Researcher: The target is a DUF5678 domain-containing protein from the Asgard group, possibly just one domain of it, and the binder is a 71-residue minibinder.

Target sequence: MSVLIKNVKKELYARFKAKAAMKGLKLSEAFEEAMIKWINEDSPQTEEDKERALNNATLRRIRAELIKEHENEWVVISSGKLIGIYTDRERAIKAIRENNLEGKCNIVTPVKPLRRKVSIRYRRKE

Starting binder: SNEDENLSEEEILELVEIAKELLKNEGVDIYYSKDNKAVVFERRGDEGGPIYVKMMKPSKFKEFLEKKLSQ

The two are predicted to dock like this:
Amino acid sequence: MSVLIKNVKKELYARFKAKAAMKGLKLSEAFEEAMIKWINEDSPQTEEDKERALNNATLRRIRAELIKEHENEWVVISSGKLIGIYTDRERAIKAIRENNLEGKCNIVTPVKPLRRKVSIRYRRKE
Amino acid sequence: SNEDENLSEEEILELVEIAKELLKNEGVDIYYSKDNKAVVFERRGDEGGPIYVKMMKPSKFKEFLEKKLSQ
Repeated sequence: MSVLIKNVKKELYARFKAKAAMKGLKLSEAFEEAMIKWINEDSPQTEEDKERALNNATLRRIRAELIKEHENEWVVISSGKLIGIYTDRERAIKAIRENNLEGKCNIVTPVKPLRRKVSIRYRRKE
Repeated sequence: SNEDENLSEEEILELVEIAKELLKNEGVDIYYSKDNKAVVFERRGDEGGPIYVKMMKPSKFKEFLEKKLSQ
């Protein structure tokens, strides 16, 4: 199928073509990829990706304080907001129901230090 | 809801087993929580990282499975 699109901004089209070349795509393939992404915007999968990004951002922002104040407790984050801090996993899972968070992609995580990457390096006696 | 009350625990557990097989390569743990009367989907990140949790009432879980099986 062939189409003609007029009045596209020159700089924008040049950038689009450059990106297609960098990805090794024919221009038609790049247009198809872009159209698929645009059509699928706000799909259930895309919404979960947005939820995860919001929740991860909140966790990163508050983690240092959580580790200082609530080590080994359980935190629930939903829609980018801290819902609560709980003494055990079962209470954290129950909080999803109690706060009407069914159908959402929630973080439920114990508060632990970020020792994994650094601990691996320092645990080796070299 | 009345639809959730119409599903027996045995029926829900059968649906959970179907979902486990259908999604076995998705890296998700699926179980029924009796205390919460809900099916729980858990996806783990790296060790010590966050757990991603989605919870569905049994009627919504059945709808979800029916859609998956019809695709």

Where is the site?

Modeller: It centres on the target's strand from Asn106 to Pro110 and the preceding loop, Glu102 to Cys105. Helices flank it, supplying Glu48, Arg52, Asn56 and Leu59, along with Arg89, Glu90, Ile93, Lys94, Ile96 and Arg97. Binder residues 51 to 55 run alongside the strand and loop, held by backbone hydrogen bonds. None of these binders has been made or tested, so structures and outcomes alike are predictions.

Researcher: What does the opening round, E47D+K57L, do?

Modeller: It is predicted to strengthen binding and becomes the best design so far. Both swaps sit in binder loops, and position 47 makes no lasting contact either way. Lys57 only grazes the target's Glu102, whereas Leu57 rests against both Glu102 and Arg97. Leucine probably suits their hydrocarbon stems, and it removes a positive charge near the arginine.

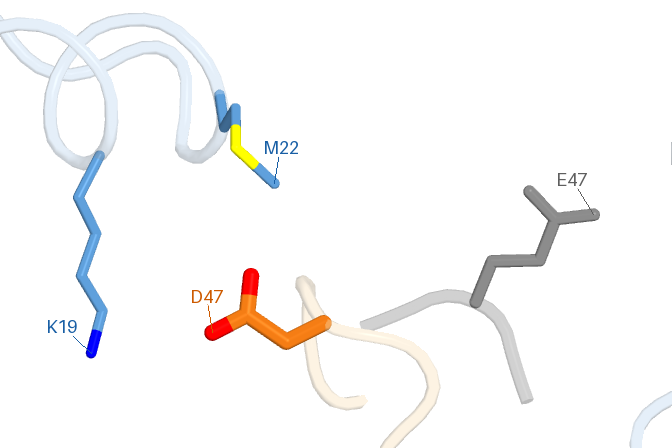
E47D near target Lys19 and Met22, with the old binder laid onto the new pose, the old side chain gray, the new one orange and target residues blue. These views use one predicted model apiece and draw its polar contacts as dashes; the description keeps to bonds found in a majority of the models.

Researcher: On top of that, S33K+N36V+V40L+I51N?

Modeller: The calculation favors it, and all four swaps carry forward. Binder strand positions 33 and 40 previously had no stable contact. Now Lys33 forms a salt bridge with the target's Glu90, and both it and Leu40 touch Ile93. In the binder's loops, Val36 leans on target Lys94, while Asn51 keeps the backbone bond to Val108 and gains one to Thr109. Better coverage of the helix may help, but no swap can be credited alone.

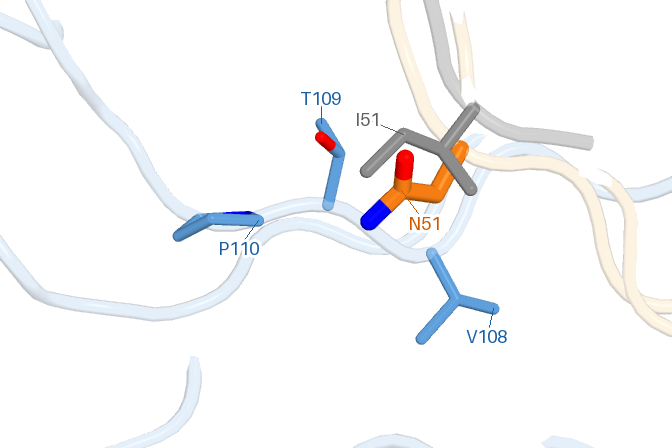
I51N with target Val108, Thr109 and Pro110.

Researcher: What about E42D+P50L+Y52I+M55Y?

Modeller: That is computed to be strongly unfavorable, and no reliable binding pose emerges. In the best design so far, Glu42 pairs with target Arg89, Pro50 lies against Leu59, Ile107 and Thr109, Tyr52 hydrogen-bonds to Asn56, and Met55 nestles among Ile96, Arg97 and Glu102. With all these anchors altered together, the cause stays open.

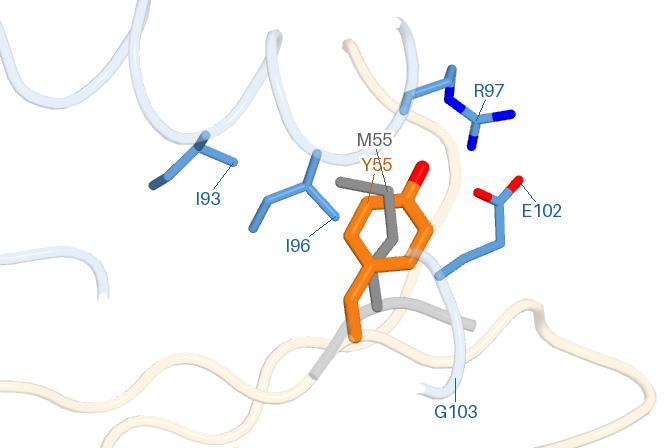
M55Y with target Ile93, Ile96, Arg97, Glu102 and Gly103.

Researcher: How does K34P+K54N+K67R fare?

Modeller: It is predicted to weaken binding. Binder positions 34, in a loop, and 67, in a helix, stay clear of the target. On the binder's third strand, Lys54 forms a salt bridge with target Glu48 and touches Gly103 and Lys104. The shorter, neutral asparagine keeps only Gly103, so the lost charge pair is a plausible cause.

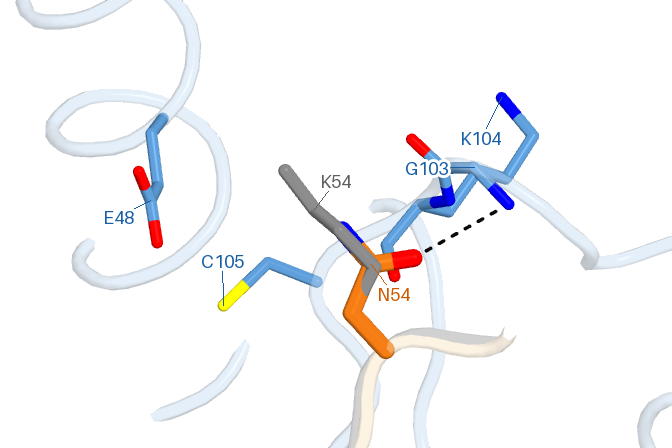
K54N with target Glu48, Gly103, Lys104 and Cys105.

Researcher: And D47N+N51E+V53A+L57I?

Modeller: The calculation disfavors it. Binder position 47 remains out of contact, and Glu51 preserves the backbone bonds. On the third strand, however, Ala53 gives up valine's contacts with target Ile93 and Ile96, and Ile57 only skims Arg97 and Glu102. Thinner hydrophobic packing at either position could explain the result.

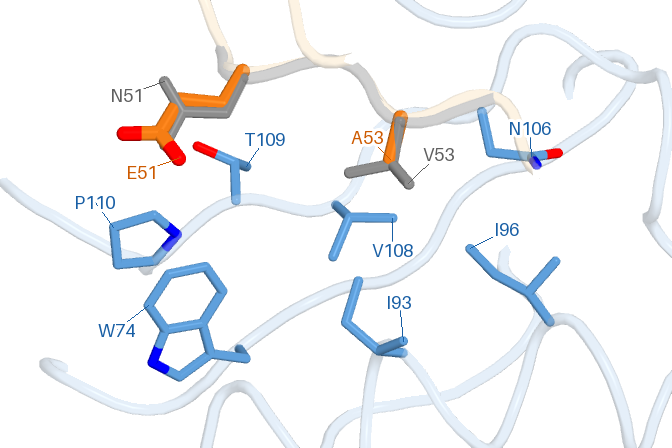
V53A and N51E with target residues including Ile93, Ile96, Val108 and Thr109.

Researcher: What happens with D35G+L40I+V53T+M55D?

Modeller: This is predicted to be very harmful, leaving the binder without a dependable placement. Dropping Asp35 removes a negative charge near target Glu90, but the other swaps alter side chains covering Ile93, Ile96 and Val108. Threonine brings a hydroxyl to that greasy patch, and Asp55 would put an acid beside Ile96 and Glu102. Either may be costly.

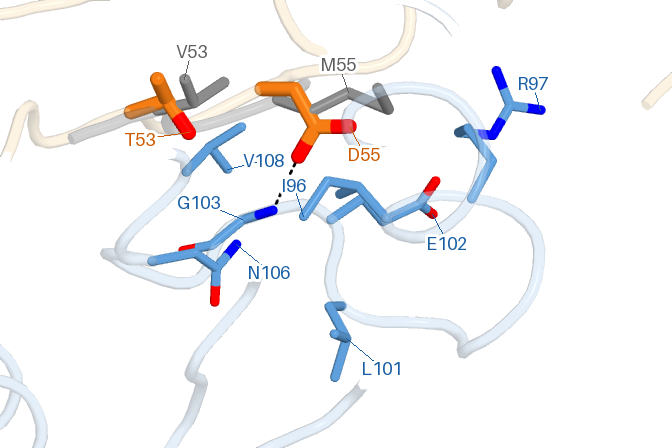
M55D and V53T with target residues including Ile96, Arg97, Glu102 and Val108.

Researcher: What does Y52F+L57V give?

Modeller: It is computed to be unfavorable. The binder's Phe52 still lies against target Arg52, Cys105 and Ile107, but it lacks tyrosine's hydroxyl, and the hydrogen bonds to Asn56 and the Arg52 backbone disappear. Val57 scarcely reaches Arg97 and Glu102. Like isoleucine, it branches close to the backbone, which may fit this spot less well than leucine. Either swap could be responsible.

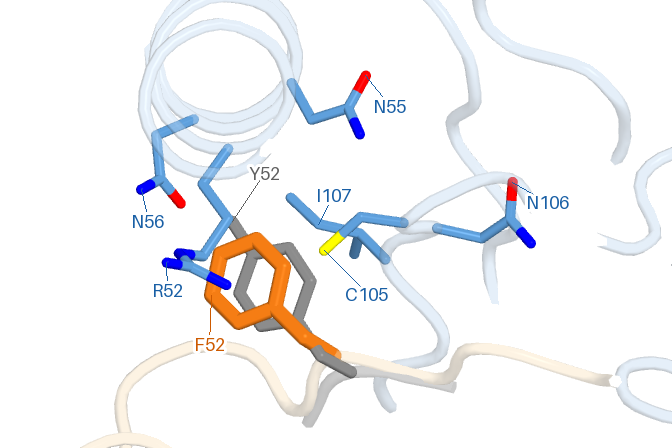
Y52F with target residues including Arg52, Asn56, Cys105 and Ile107.

Researcher: How about E42T+D46H+N51R+Y52L?

Modeller: The calculation heavily disfavors it and finds no trustworthy pose. Binder loop residue 46 had no contact to lose, and position 51 bonded through its backbone. Thr42, though, cannot form the salt bridge with target Arg89, and Leu52 has neither ring nor hydroxyl. Those two are the likelier culprits.

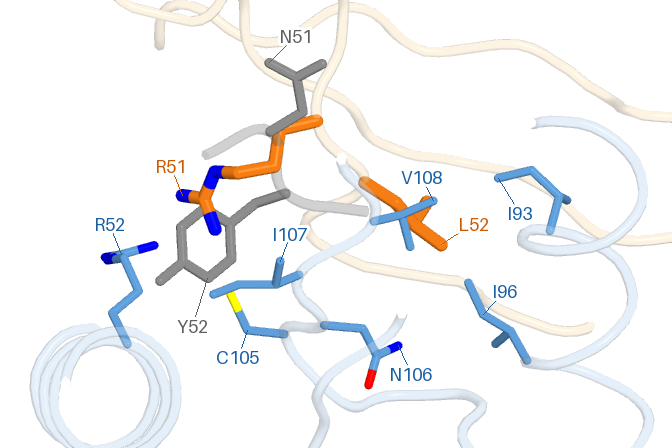
Y52L and N51R, laid onto the earlier design's pose, with target residues including Arg52, Ile107 and Val108.

Researcher: What comes of D35A+V36F?

Modeller: Binding is predicted to weaken. In this binder loop, Ala35 removes the like-charge pairing with target Glu90, and Phe36 touches Ile93 as well as Lys94, while the binder's Lys33 loses its contact with Ile93. The ring may crowd its neighbour, but the contacts do not clearly explain the decline.

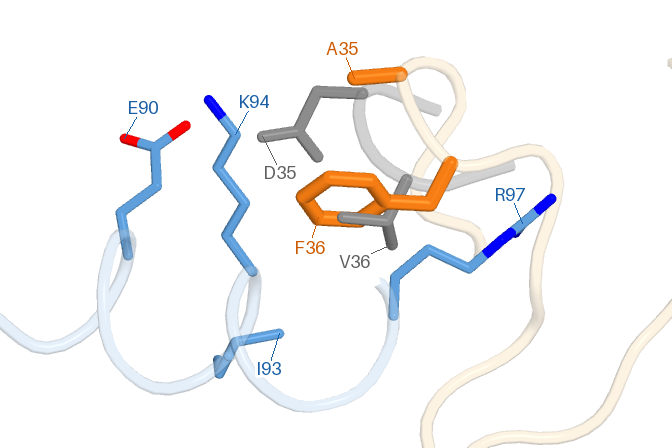
V36F and D35A with target Glu90, Ile93, Lys94 and Arg97.

Researcher: And the pair Y52F+M55R?

Modeller: It is predicted to weaken binding sharply, with no convincing pose left. Phe52 still docked when combined with L57V, so suspicion falls on the binder's Arg55. It would replace a neutral, hydrophobic side chain with a positive charge next to target Ile96 and Arg97.

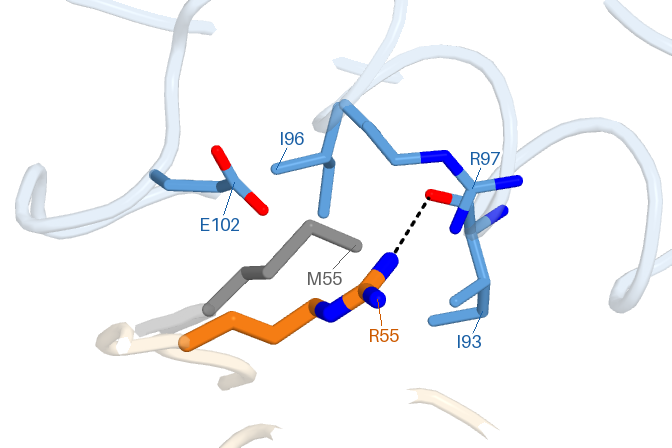
M55R with target Ile93, Ile96, Arg97 and Glu102.

Researcher: Where does P50V+K54R+M55K land?

Modeller: It is computed to be highly unfavorable, and the binder's position becomes uncertain. Arg54 keeps the charge that pairs with target Glu48. Val50 gives up the rigid proline ring against Leu59 and Ile107, and Lys55 again brings a positive charge toward Arg97. That fits a preference for methionine without proving it.

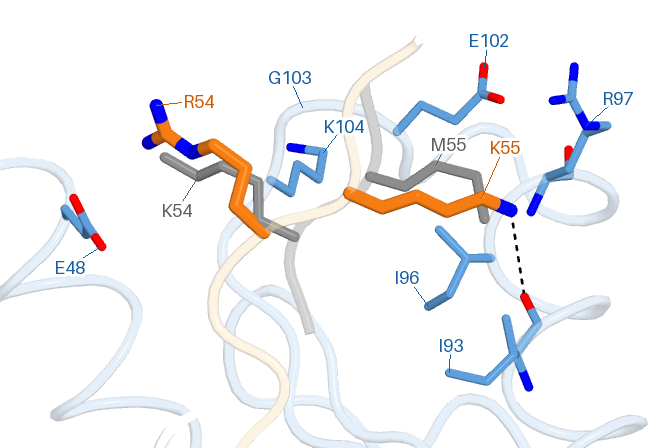
M55K and K54R with target residues including Glu48, Ile96, Arg97 and Glu102.

Researcher: What about E42K+M55A?

Modeller: The calculation strongly disfavors this pair and yields no credible complex. On the binder's second strand, Lys42 would turn attraction to target Arg89 into repulsion. Ala55 is probably too small to fill methionine's place against Ile96, Arg97 and Glu102. Their effects cannot be separated.

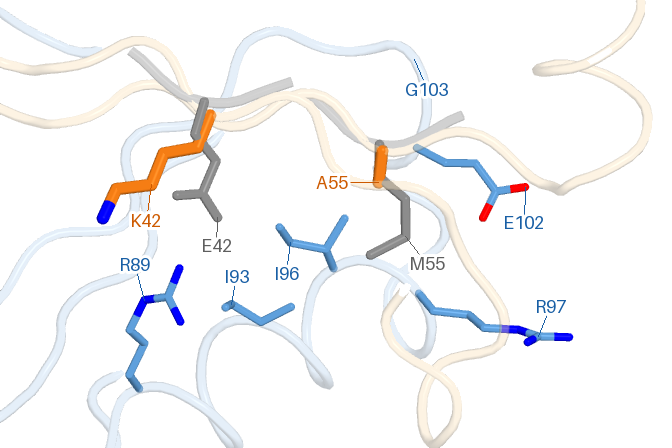
M55A and E42K with target residues including Arg89, Ile96, Arg97 and Glu102.

Researcher: How does the round with K33R+D46S+V53T+K54N go?

Modeller: It is predicted to be very harmful, although the binder still docks. Arg33 keeps the bridge to target Glu90 but comes near the positive Arg89, and Ser46 makes no contact. Thr53 loses Ile93. Asn54 bonds to the target's Lys104 backbone but forfeits the Glu48 salt bridge. The losses on the binder's third strand probably add up.

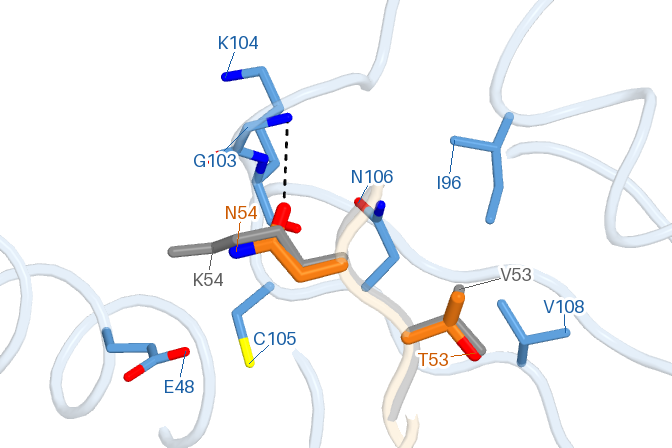
V53T and K54N with target residues including Glu48, Ile96, Lys104 and Val108.

Researcher: And K54N+L57G?

Modeller: Predicted binding weakens greatly. The binder's Asn54 hydrogen-bonds to the backbone of target Gly103 and Lys104, and its Arg43 takes up a salt bridge with Glu48. These apparently cannot make up for losing Lys54 and Leu57. Glycine has no side chain to lay against Arg97 and Glu102, and it may loosen the loop.

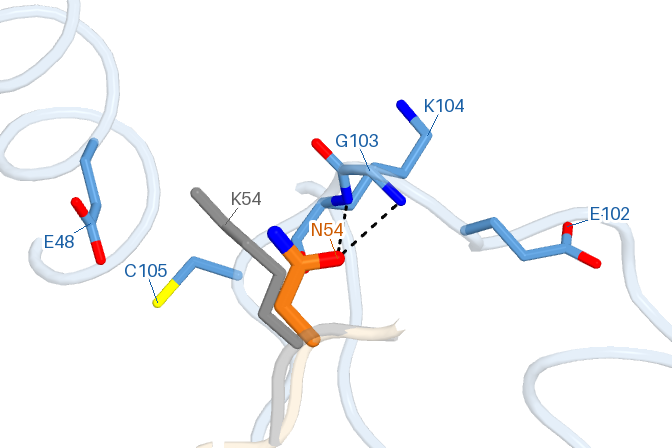
K54N with target residues including Glu48, Gly103 and Lys104.

Researcher: What is the effect of K33M+K37S+D46E+P50D?

Modeller: It is computed to be unfavorable. Binder positions 37 and 46 contribute little before or after. Met33 touches target Glu90 and Ile93 but cannot form a salt bridge. Asp50 loses proline's contacts with Leu59 and Ile107, and the binder's Tyr52 loses its bond to the target's Arg52 backbone. An acid seems poorly matched to that hydrophobic surface.

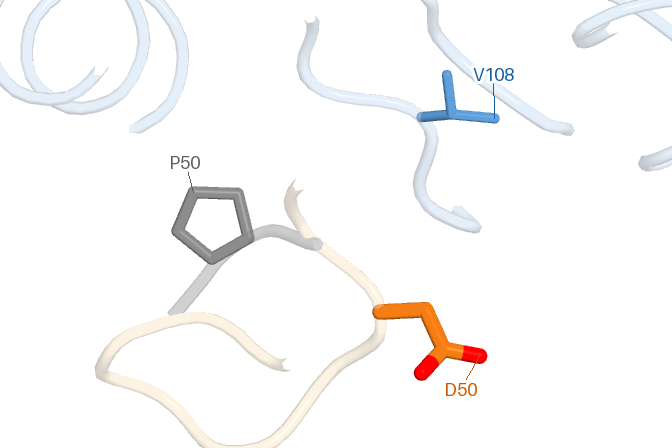
P50D near target Val108, with the old binder laid onto the new pose.

Researcher: What about K33R+D35G+D46E+D47E?

Modeller: It is predicted to be harmless but no improvement, so the best design so far stands. The binder's Arg33 keeps the bridge to target Glu90, leaves Ile93 and approaches Arg89, while Gly35 removes the repulsion with Glu90. These effects may cancel or simply be small. Loop positions 46 and 47 still make no lasting contact.

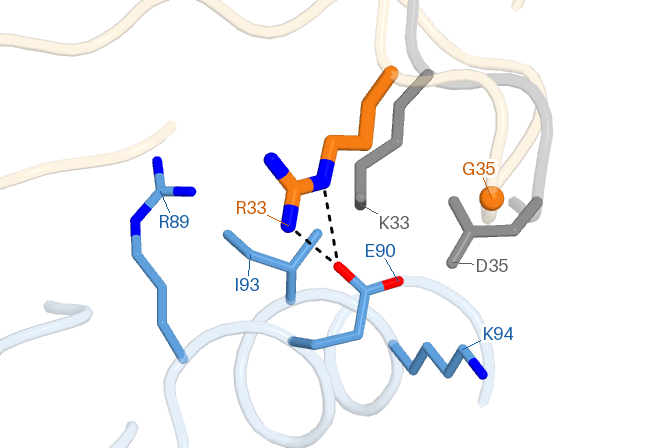
K33R and D35G with target Arg89, Glu90, Ile93 and Lys94.

Researcher: And Y32F+V36L+K60A?

Modeller: This is favored by the calculation and becomes the best design so far. Binder positions 32, on a strand, and 60, in a helix, have no stable target contact either way. Leu36, like valine, rests on target Lys94 and bonds to Arg97 through its backbone. Leucine may fit more snugly, but these unchanged contacts do not explain the gain.

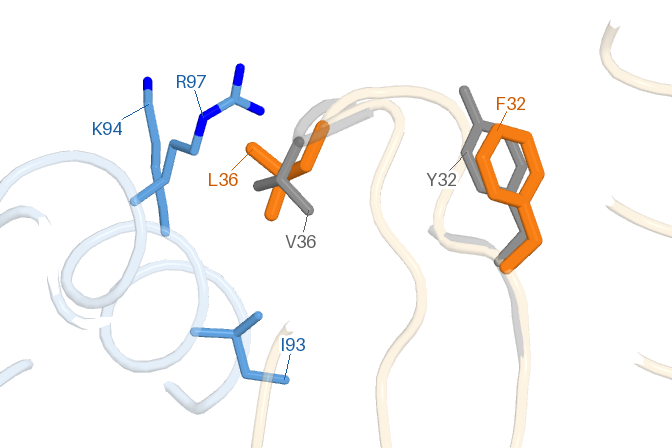
V36L and Y32F with target Ile93, Lys94 and Arg97.

Researcher: Which design is best overall?

Modeller: That one, which combines Y32F+S33K+N36L+V40L+E47D+I51N+K57L+K60A relative to the start. It is predicted to bind far better than the starting design, with a confidently modelled interface.

Final binder: SNEDENLSEEEILELVEIAKELLKNEGVDIYFKKDLKAVLFERRGDDGGPNYVKMMLPSAFKEFLEKKLSQ

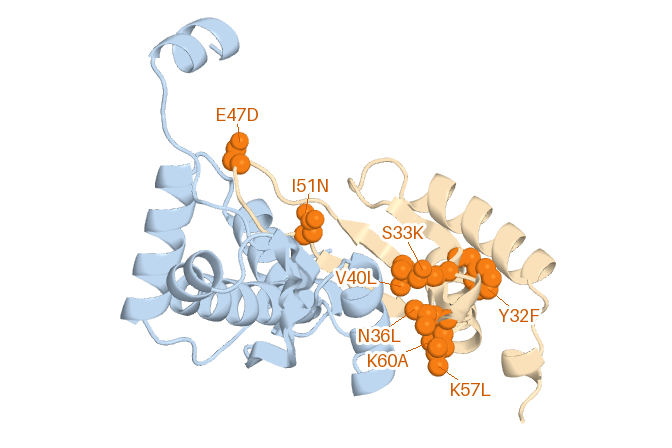
The whole final complex, with the target pale blue, the binder pale orange and side chains that differ from the start as orange spheres.

Researcher: So what does this target want from a binder?

Modeller: The predictions favor a backbone paired with the target's strand and loop through binder positions 51, 53 and 55. Along that stretch they favor Pro50 against Leu59 and Ile107, Tyr52 with a ring for Ile107 and a hydroxyl for Asn56, Val53 against Ile96 and Val108, and Met55 among Ile96, Arg97 and Glu102. Every variant that replaces Met55 loses a reliable pose, though each has other swaps too.

Around that core, they favor matching charges: binder Lys54 for target Glu48, Glu42 for Arg89, and a positive residue at 33 for Glu90. Leucines at 36, 40 and 57 cover target Lys94, Ile93 and Arg97, respectively.

Since swaps always come in groups, individual preferences are inferences. The predictions argue against a charge at 50 or 55, losing the hydroxyl at 52, a small or polar residue at 53, asparagine at 54, removing the acid at 42, and a short or beta-branched residue at 57.